Minibinder design against an Aerococcus phosphoesterase

Target sequence: MKILLVSDNHGDQEILDQLASRYHDQVDLMLHLGDSEAKADNLIWSLMDTVKGNMDFESMPTILNYQLTEHCQLTITHGHLYNVNRHLDDLLALAKIEGSQIVAYGHTHIMDYQEINGITVVNPGSISRPRGSYPMGSFAILELAGDQVKGVTFYNRDFEVIVEK

Starting sequence of the 90-residue minibinder: RLLDDAADIRRTTRLGRDGSFIIDLEIRDDDADSFQEFVRAVQRIARSRLRVPLREFPDLDEVEDFLRRLGANVDFEQDGNRMRLEVRRQ

Backbone model:
Amino acid sequence: MKILLVSDNHGDQEILDQLASRYHDQVDLMLHLGDSEAKADNLIWSLMDTVKGNMDFESMPTILNYQLTEHCQLTITHGHLYNVNRHLDDLLALAKIEGSQIVAYGHTHIMDYQEINGITVVNPGSISRPRGSYPMGSFAILELAGDQVKGVTFYNRDFEVIVEK
Amino acid sequence: RLLDDAADIRRTTRLGRDGSFIIDLEIRDDDADSFQEFVRAVQRIARSRLRVPLREFPDLDEVEDFLRRLGANVDFEQDGNRMRLEVRRQ
Repeated sequence: MKILLVSDNHGDQEILDQLASRYHDQVDLMLHLGDSEAKADNLIWSLMDTVKGNMDFESMPTILNYQLTEHCQLTITHGHLYNVNRHLDDLLALAKIEGSQIVAYGHTHIMDYQEINGITVVNPGSISRPRGSYPMGSFAILELAGDQVKGVTFYNRDFEVIVEK
Repeated sequence: RLLDDAADIRRTTRLGRDGSFIIDLEIRDDDADSFQEFVRAVQRIARSRLRVPLREFPDLDEVEDFLRRLGANVDFEQDGNRMRLEVRRQ
């Protein structure tokens, strides 16, 4: 199972359309982690799920859960309500409350992939406004093998691999 | 209420083998925006899981009828602030 994660495009419609066009038949889910600055009726939402970021003012969910397998659940949120610029404690508490083994977030514009207390934490970075050490925007594809995370691959805006983890 | 934003919408999507799925939406307040999000979510997940070209449908009844014509079993339940749709192939 493959899950595309993209976040923080801040009104860059073209990159979302390009991602959907390229990957819609290569992944099982395409998930937007917030700060799209798009209207709730944007056609991209027929192809991607989205959560509400701090720059979004449309009617959108703040939390989405996906039971991917019988024993593996993913929670997505933007992270601005969970203090993710300072620490991950509130985000991890959310994952625990929701019963999830994986939590994906945005907001920081910094790529992240780690395991904390048995929870996989992933941030695809910002596709449009990166703040980490890599000088281009990024997105991620998360892969599961059965009930377990196999790994994550980060890509740049030219669809080239940045890193595999 | 104090805010004009959408209510705290929580949606859980359960993915089965063979393209089956369950969408379970819980809302804090009963409003039209929560129902529209449910209808859009059903269409989005159905398009992805069933690999069918879905046109935009105006309401849930038309989505359900379309899915049933494709041979899916569709069960919809609403109880207060909770909506649940289950789609099973065959």

The site centered on the target's strand L64 to L68, flanked by the S46 to D49 stretch, the P61 loop and the acidic D28 and E98. The binder's first strand paired with that strand, and its first helix lay alongside. All structures and binding outcomes here were computed, not measured. Each variant was compared with the parent sequence, the best design at that point, and mutations always refer to the binder.

The first variant was A6->M + R11->A. A6, in the N-terminal loop, had no stable contact, while strand residue R11 formed a salt bridge with target D49, packed against L64 and made a backbone hydrogen bond to N65. The variant was predicted to bind less tightly than the parent sequence. No reliable complex emerged. Alanine cannot reach or pair with D49, a plausible cause, although M6 may have contributed.

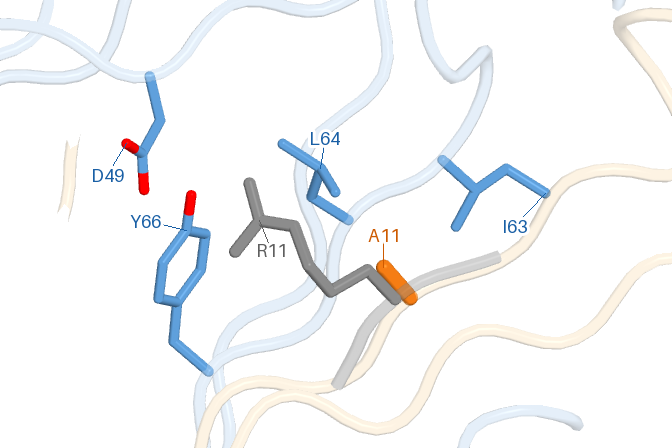
R11->A near target D49, I63, L64 and Y66, with the old side chain gray, the new one orange and the target's residues blue. Dashes in these pictures mark polar contacts in a single prediction; the text follows the consensus of the predictions, so the two can differ.

In L15->I + R47->F, the strand leucine had paired with the backbone of target Q67 and rested on L68, and the helix arginine had grazed target S46 and L47. The computed verdict for binding was impairment. The pose was too uncertain to read, so either isoleucine's branching near the backbone or the exchange of a charge for a ring could have been responsible.

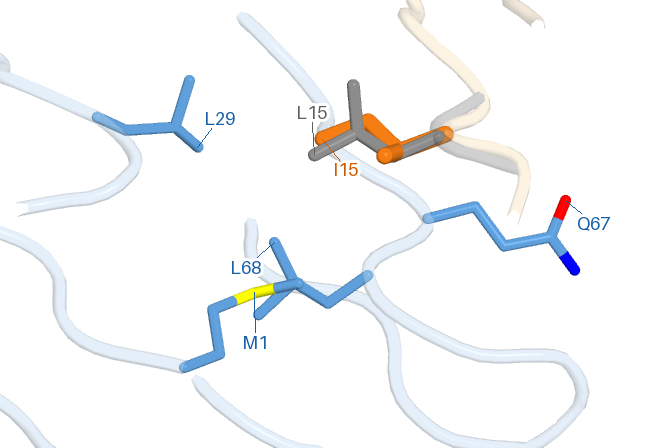
L15->I beside target M1, L29, Q67 and L68.

D5->I + D33->H replaced a loop aspartate with no lasting contact and a helix aspartate lying against target S59. Predicted affinity was maintained, and the parent sequence was kept. I5 reached target L81 and H33 still lay against S59, so the added hydrophobic contact apparently counted for little.

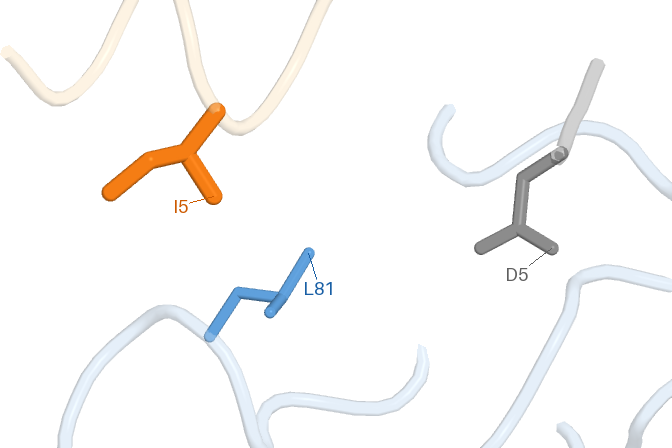
D5->I near target L81, with the old binder overlaid on the new pose.

D4->P + I9->Y altered the N-terminal loop, where D4 had no regular partner and I9 sat on target P61. With these installed, the binder was modelled as superior and became the parent sequence. Y9 stayed on P61, and P4 brushed target T62. Binder R49 gained a salt bridge with target D28 and binder R51 met target D25, while binder E37 left P61. Aromatic rings stack well on proline, and P4 may have stiffened the loop, but their shares could not be separated.

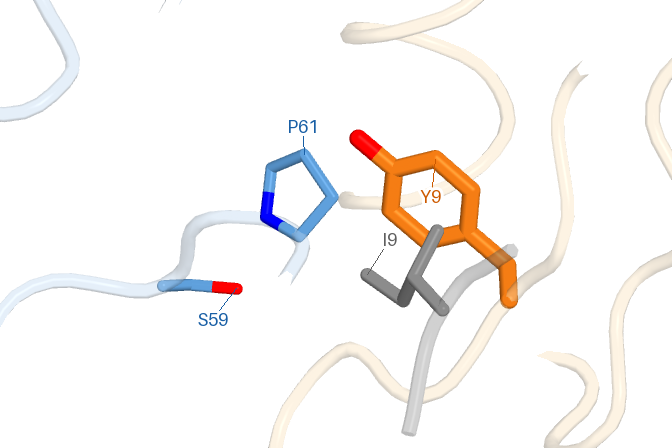
I9->Y beside target S59 and P61.

Next came E37->S + D61->E. E37, in the first helix, had been close to the similarly charged target D49, and D61, in the second helix, had no steady contact. The prediction classed the pair as affinity-enhancing, and both were carried forward. Neither new residue held a target contact, and binder R51 lost a hydrogen bond to target H24. Relief of charge repulsion was the likeliest explanation.

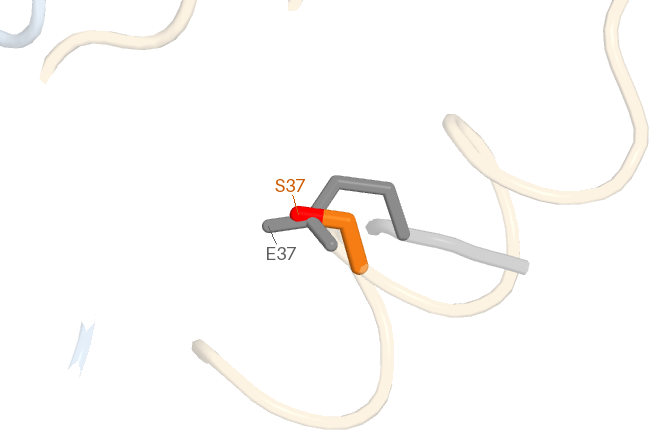
E37->S, with no target residue near enough to be drawn.

In T13->V + I45->E, the strand threonine had made backbone hydrogen bonds to target N65 and Q67 and packed against Y66, and the helix isoleucine had just reached target L29. The variant was expected to bind more loosely. V13 kept the same contacts, while E45 skimmed target L29 and Y66. Binder R40 and S48 lost hydrogen bonds, and L15 left target M1. A carboxylate beside hydrophobic residues may have been costly, as may the loss of threonine's hydroxyl.

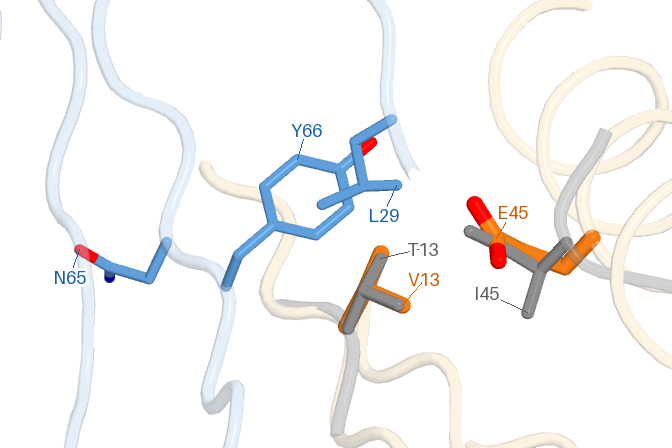
T13->V + I45->E near target L29, N65 and Y66.

R11->N + T13->I changed two strand residues, the partner of target D49 and the one against target Y66. This variant was predicted to bind far less tightly than the parent sequence. It gave no trustworthy pose. Asparagine lacks arginine's charge and reach, and isoleucine is bulkier than threonine, so either could have upset the strand pairing.

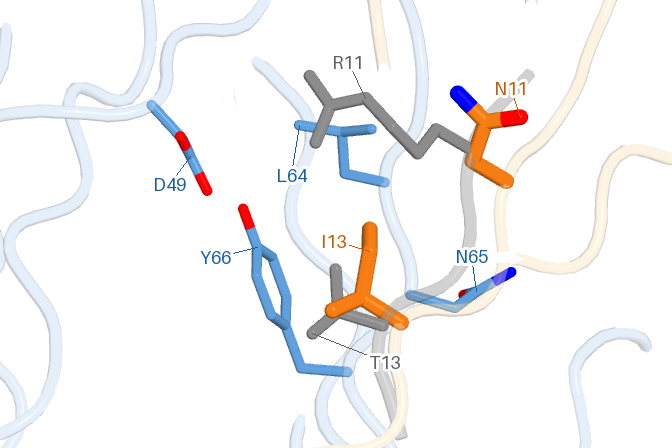
R11->N + T13->I beside target D49, L64, N65 and Y66.

R1->L + S48->D replaced the unengaged first residue and a helix serine hydrogen-bonded to the backbone of target D28. The predicted verdict was a large impairment. L1 grazed target D90 and binder L2 reached target L81, but D48 held no contact and binder L15 left target M1. Repulsion between the new aspartate and target D28 probably outweighed the peripheral gains.

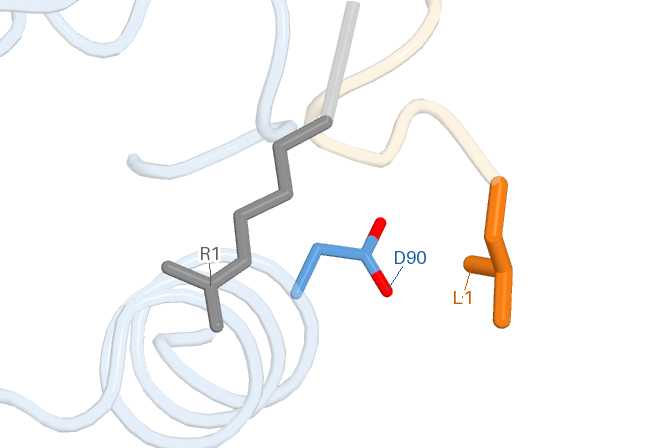
R1->L near target D90, with the old binder overlaid on the new pose.

In A6->R + R40->Y, A6 had lightly touched target T62, and helix residue R40 had bonded to the backbone of target A40 and lain against D41. Computed affinity decreased relative to the parent sequence. R6 found no partner, Y40 settled on target W45 and S46, and binder L3 left target Y82. The ring's packing may not have made up for a lost hydrogen bond and a lost positive charge near D41.

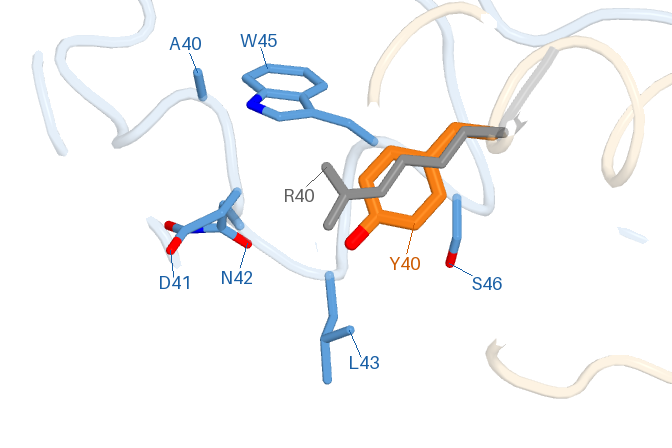
R40->Y beside target A40, D41, W45 and S46.

R1->I + R49->Q removed the free terminal arginine and a helix arginine that, in this parent, only brushed target M1. With these installed, the binder was modelled as equivalent, and neither was retained. The new residues made no stable contacts, though binder D8 gained a hydrogen bond to target S59. Both arginines seemed dispensable, which pointed to S48->D as the likelier problem in the R1->L variant.

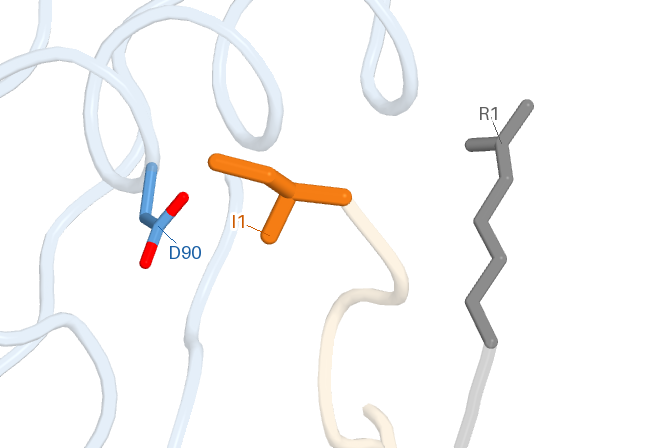
R1->I near target D90, with the old binder overlaid on the new pose.

T13->I + R44->K combined a change against target Y66 with one in the first helix. There R44 had bonded to the backbone of target W45, packed along S46 to D49 and formed a salt bridge with D49. The prediction classed the pair as strongly affinity-reducing. No dependable pose was obtained. Lysine preserved the charge, and both isoleucine variants had fared badly, so suspicion fell on position 13.

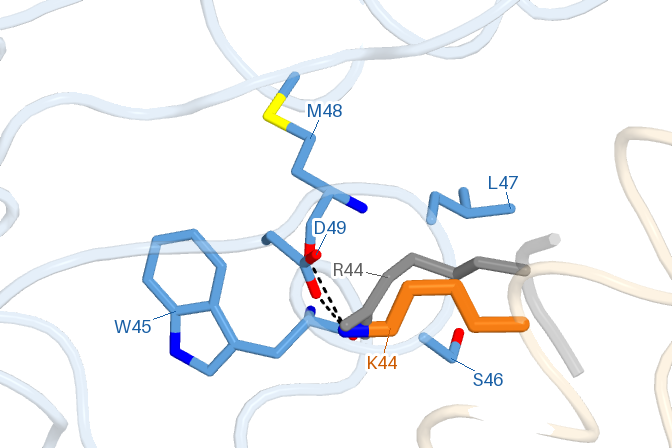
R44->K beside target W45 to D49.

Y9->I + S37->E restored two starting residues, replacing the tyrosine on target P61 and a serine without contacts. The binder was expected to bind more loosely. I9 merely grazed target I63, while E37 touched P61 and again approached target D49. This was consistent with both a useful ring at 9 and repulsion at 37.

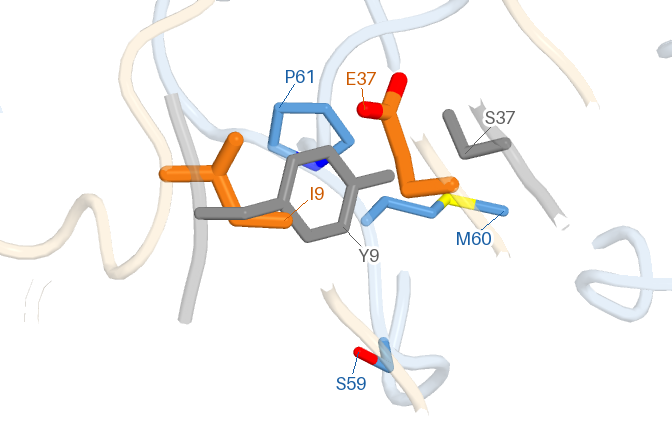
Y9->I + S37->E near target S59, M60 and P61.

A6->S + R44->S changed the alanine near target T62 and the arginine spanning target W45 to D49. The variant was predicted to bind far more tightly and became the parent sequence. S6 only skimmed target T62 and I63. S44 gave up the salt bridge but made a backbone-to-backbone hydrogen bond with target S46 and packed on S46, L47 and M48. Binder L3 moved from target Y82 to I97, P4 reached Y82 and Q43 met S46, while binder S48 lost its bond to target D28. The small side chain probably let the helix sit closer.

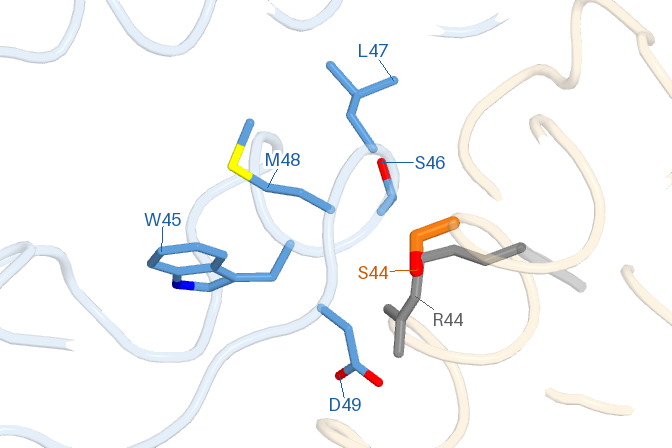
R44->S beside target W45 to D49.

S44->R + L54->Y replaced the serine nestled against target S46 to M48 and a loop leucine with no steady partner. The computed verdict was impairment. R44 regained the salt bridge to target D49, and Y54 hydrogen-bonded to target S46. However, the backbone bond from 44 to S46 disappeared, as did the packing of binder L3, P4 and L15 on target I97, Y82 and L29, respectively. Arginine's bulk seemed to shift the whole binder.

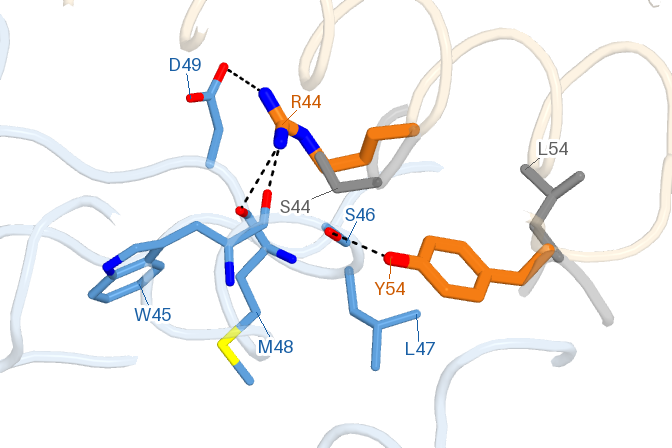
S44->R + L54->Y near target W45 to D49.

T13->V + S44->R changed the residues against target Y66 and target S46 to M48. Predicted affinity decreased sharply. V13 kept the strand pairing and R44 bridged to target D49, but binder L3 and P4 again lost their packing, and L15 left target M1. A new salt bridge from binder D8 to target K52 evidently did not compensate. The size of the drop suggested that valine added a cost of its own.

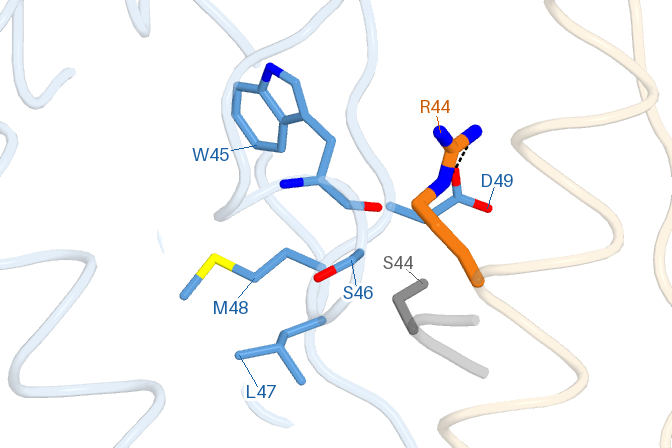
S44->R beside target W45 to D49.

Y9->I + T13->V altered the residues resting on target P61 and Y66. With these installed, the binder was modelled as greatly inferior. Both positions kept their partners, although binder L3, Q43 and S44 lost packing on target I97, S46 and M48, respectively. The local contacts did not explain so large a fall, but every variant lacking Y9 after its introduction, or lacking T13, had lost ground.

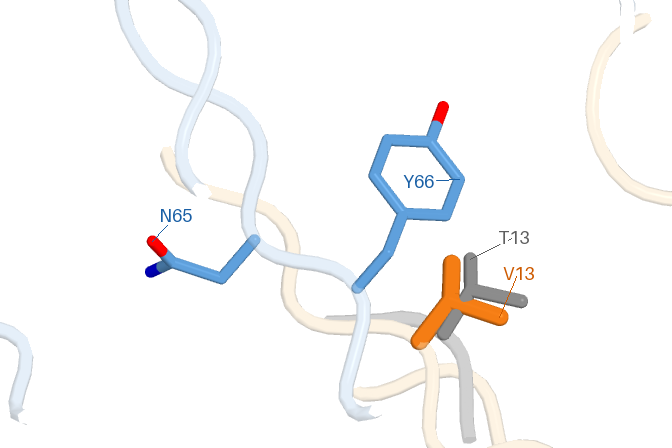
T13->V beside target N65 and Y66.

S44->R + R51->G replaced the helix serine by target S46 and a loop arginine that had bonded to the backbones of target D25 and V27 and packed on D25 and Q26. The prediction classed the pair as affinity-reducing. G51 touched nothing steadily, R44 traded the backbone bond to S46 for the salt bridge to target D49, and binder L3 and L15 left target I97 and L29. The outcome resembled that of S44->R + L54->Y, leaving the value of R51 uncertain.

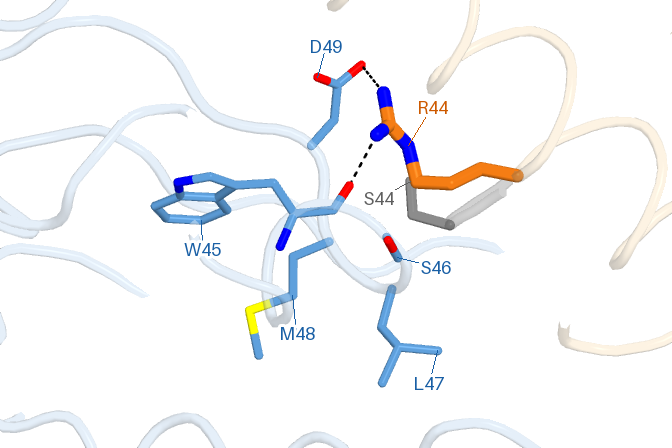
S44->R beside target W45 to D49.

In R1->S + S44->R, R1 had no stable contact and S44 lay against target S46 to M48. The binder was expected to bind more loosely. S1 stayed free, R44 returned to target D49, and binder L3, P4 and L15 lost packing on target I97, Y82 and L29. Since position 1 seemed unimportant, this was the clearest sign that serine suited position 44 better than arginine.

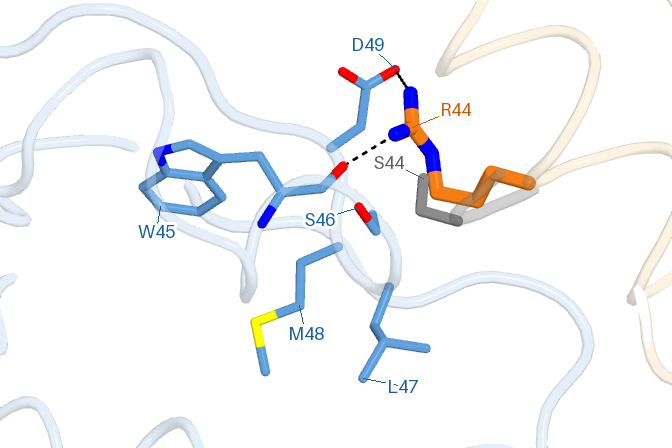
S44->R beside target W45 to D49.

The best design carried D4->P + A6->S + I9->Y + E37->S + R44->S + D61->E. It had a confidently modelled interface and was predicted to bind far better than the starting design.

Final sequence: RLLPDSADYRRTTRLGRDGSFIIDLEIRDDDADSFQSFVRAVQSIARSRLRVPLREFPDLEEVEDFLRRLGANVDFEQDGNRMRLEVRRQ

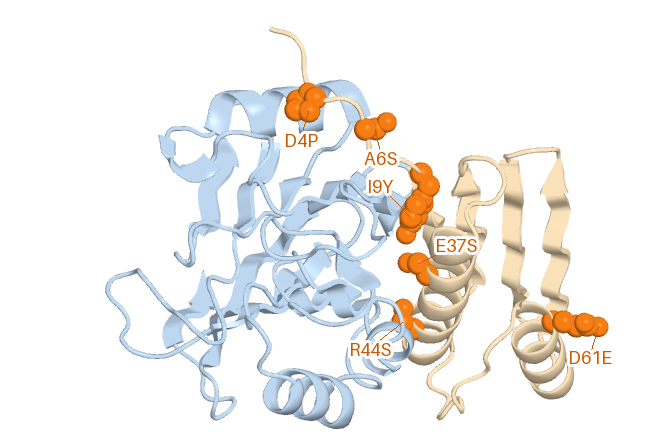
The final complex, with the target pale blue, the binder pale orange and side chains that differ from the start as orange spheres.

Overall, the predictions favored a binder strand paired with target N65 and Q67, with arginine at 11 for target D49, threonine at 13 against Y66 and leucine at 15 against M1, L29 and L68. Binder R10 bridged to target E98 but was never varied. In the N-terminal loop, they favored tyrosine at 9 on target P61, with L3 and P4 covering target I97, L81 and Y82. In the helix, they favored a small serine at 44 against target S46 to M48, even at the price of a salt bridge, along with arginine at 40 by target D41 and a hydrophobic residue at 45 by target L29.

The predictions disfavored acidic residues at binder positions 37, 45 and 48, near target D49, L29 and D28, respectively, as well as valine or isoleucine at 13 and long basic side chains at 44. Because mutations always came in pairs, these single-position preferences remained inferences, firmest where several variants agreed.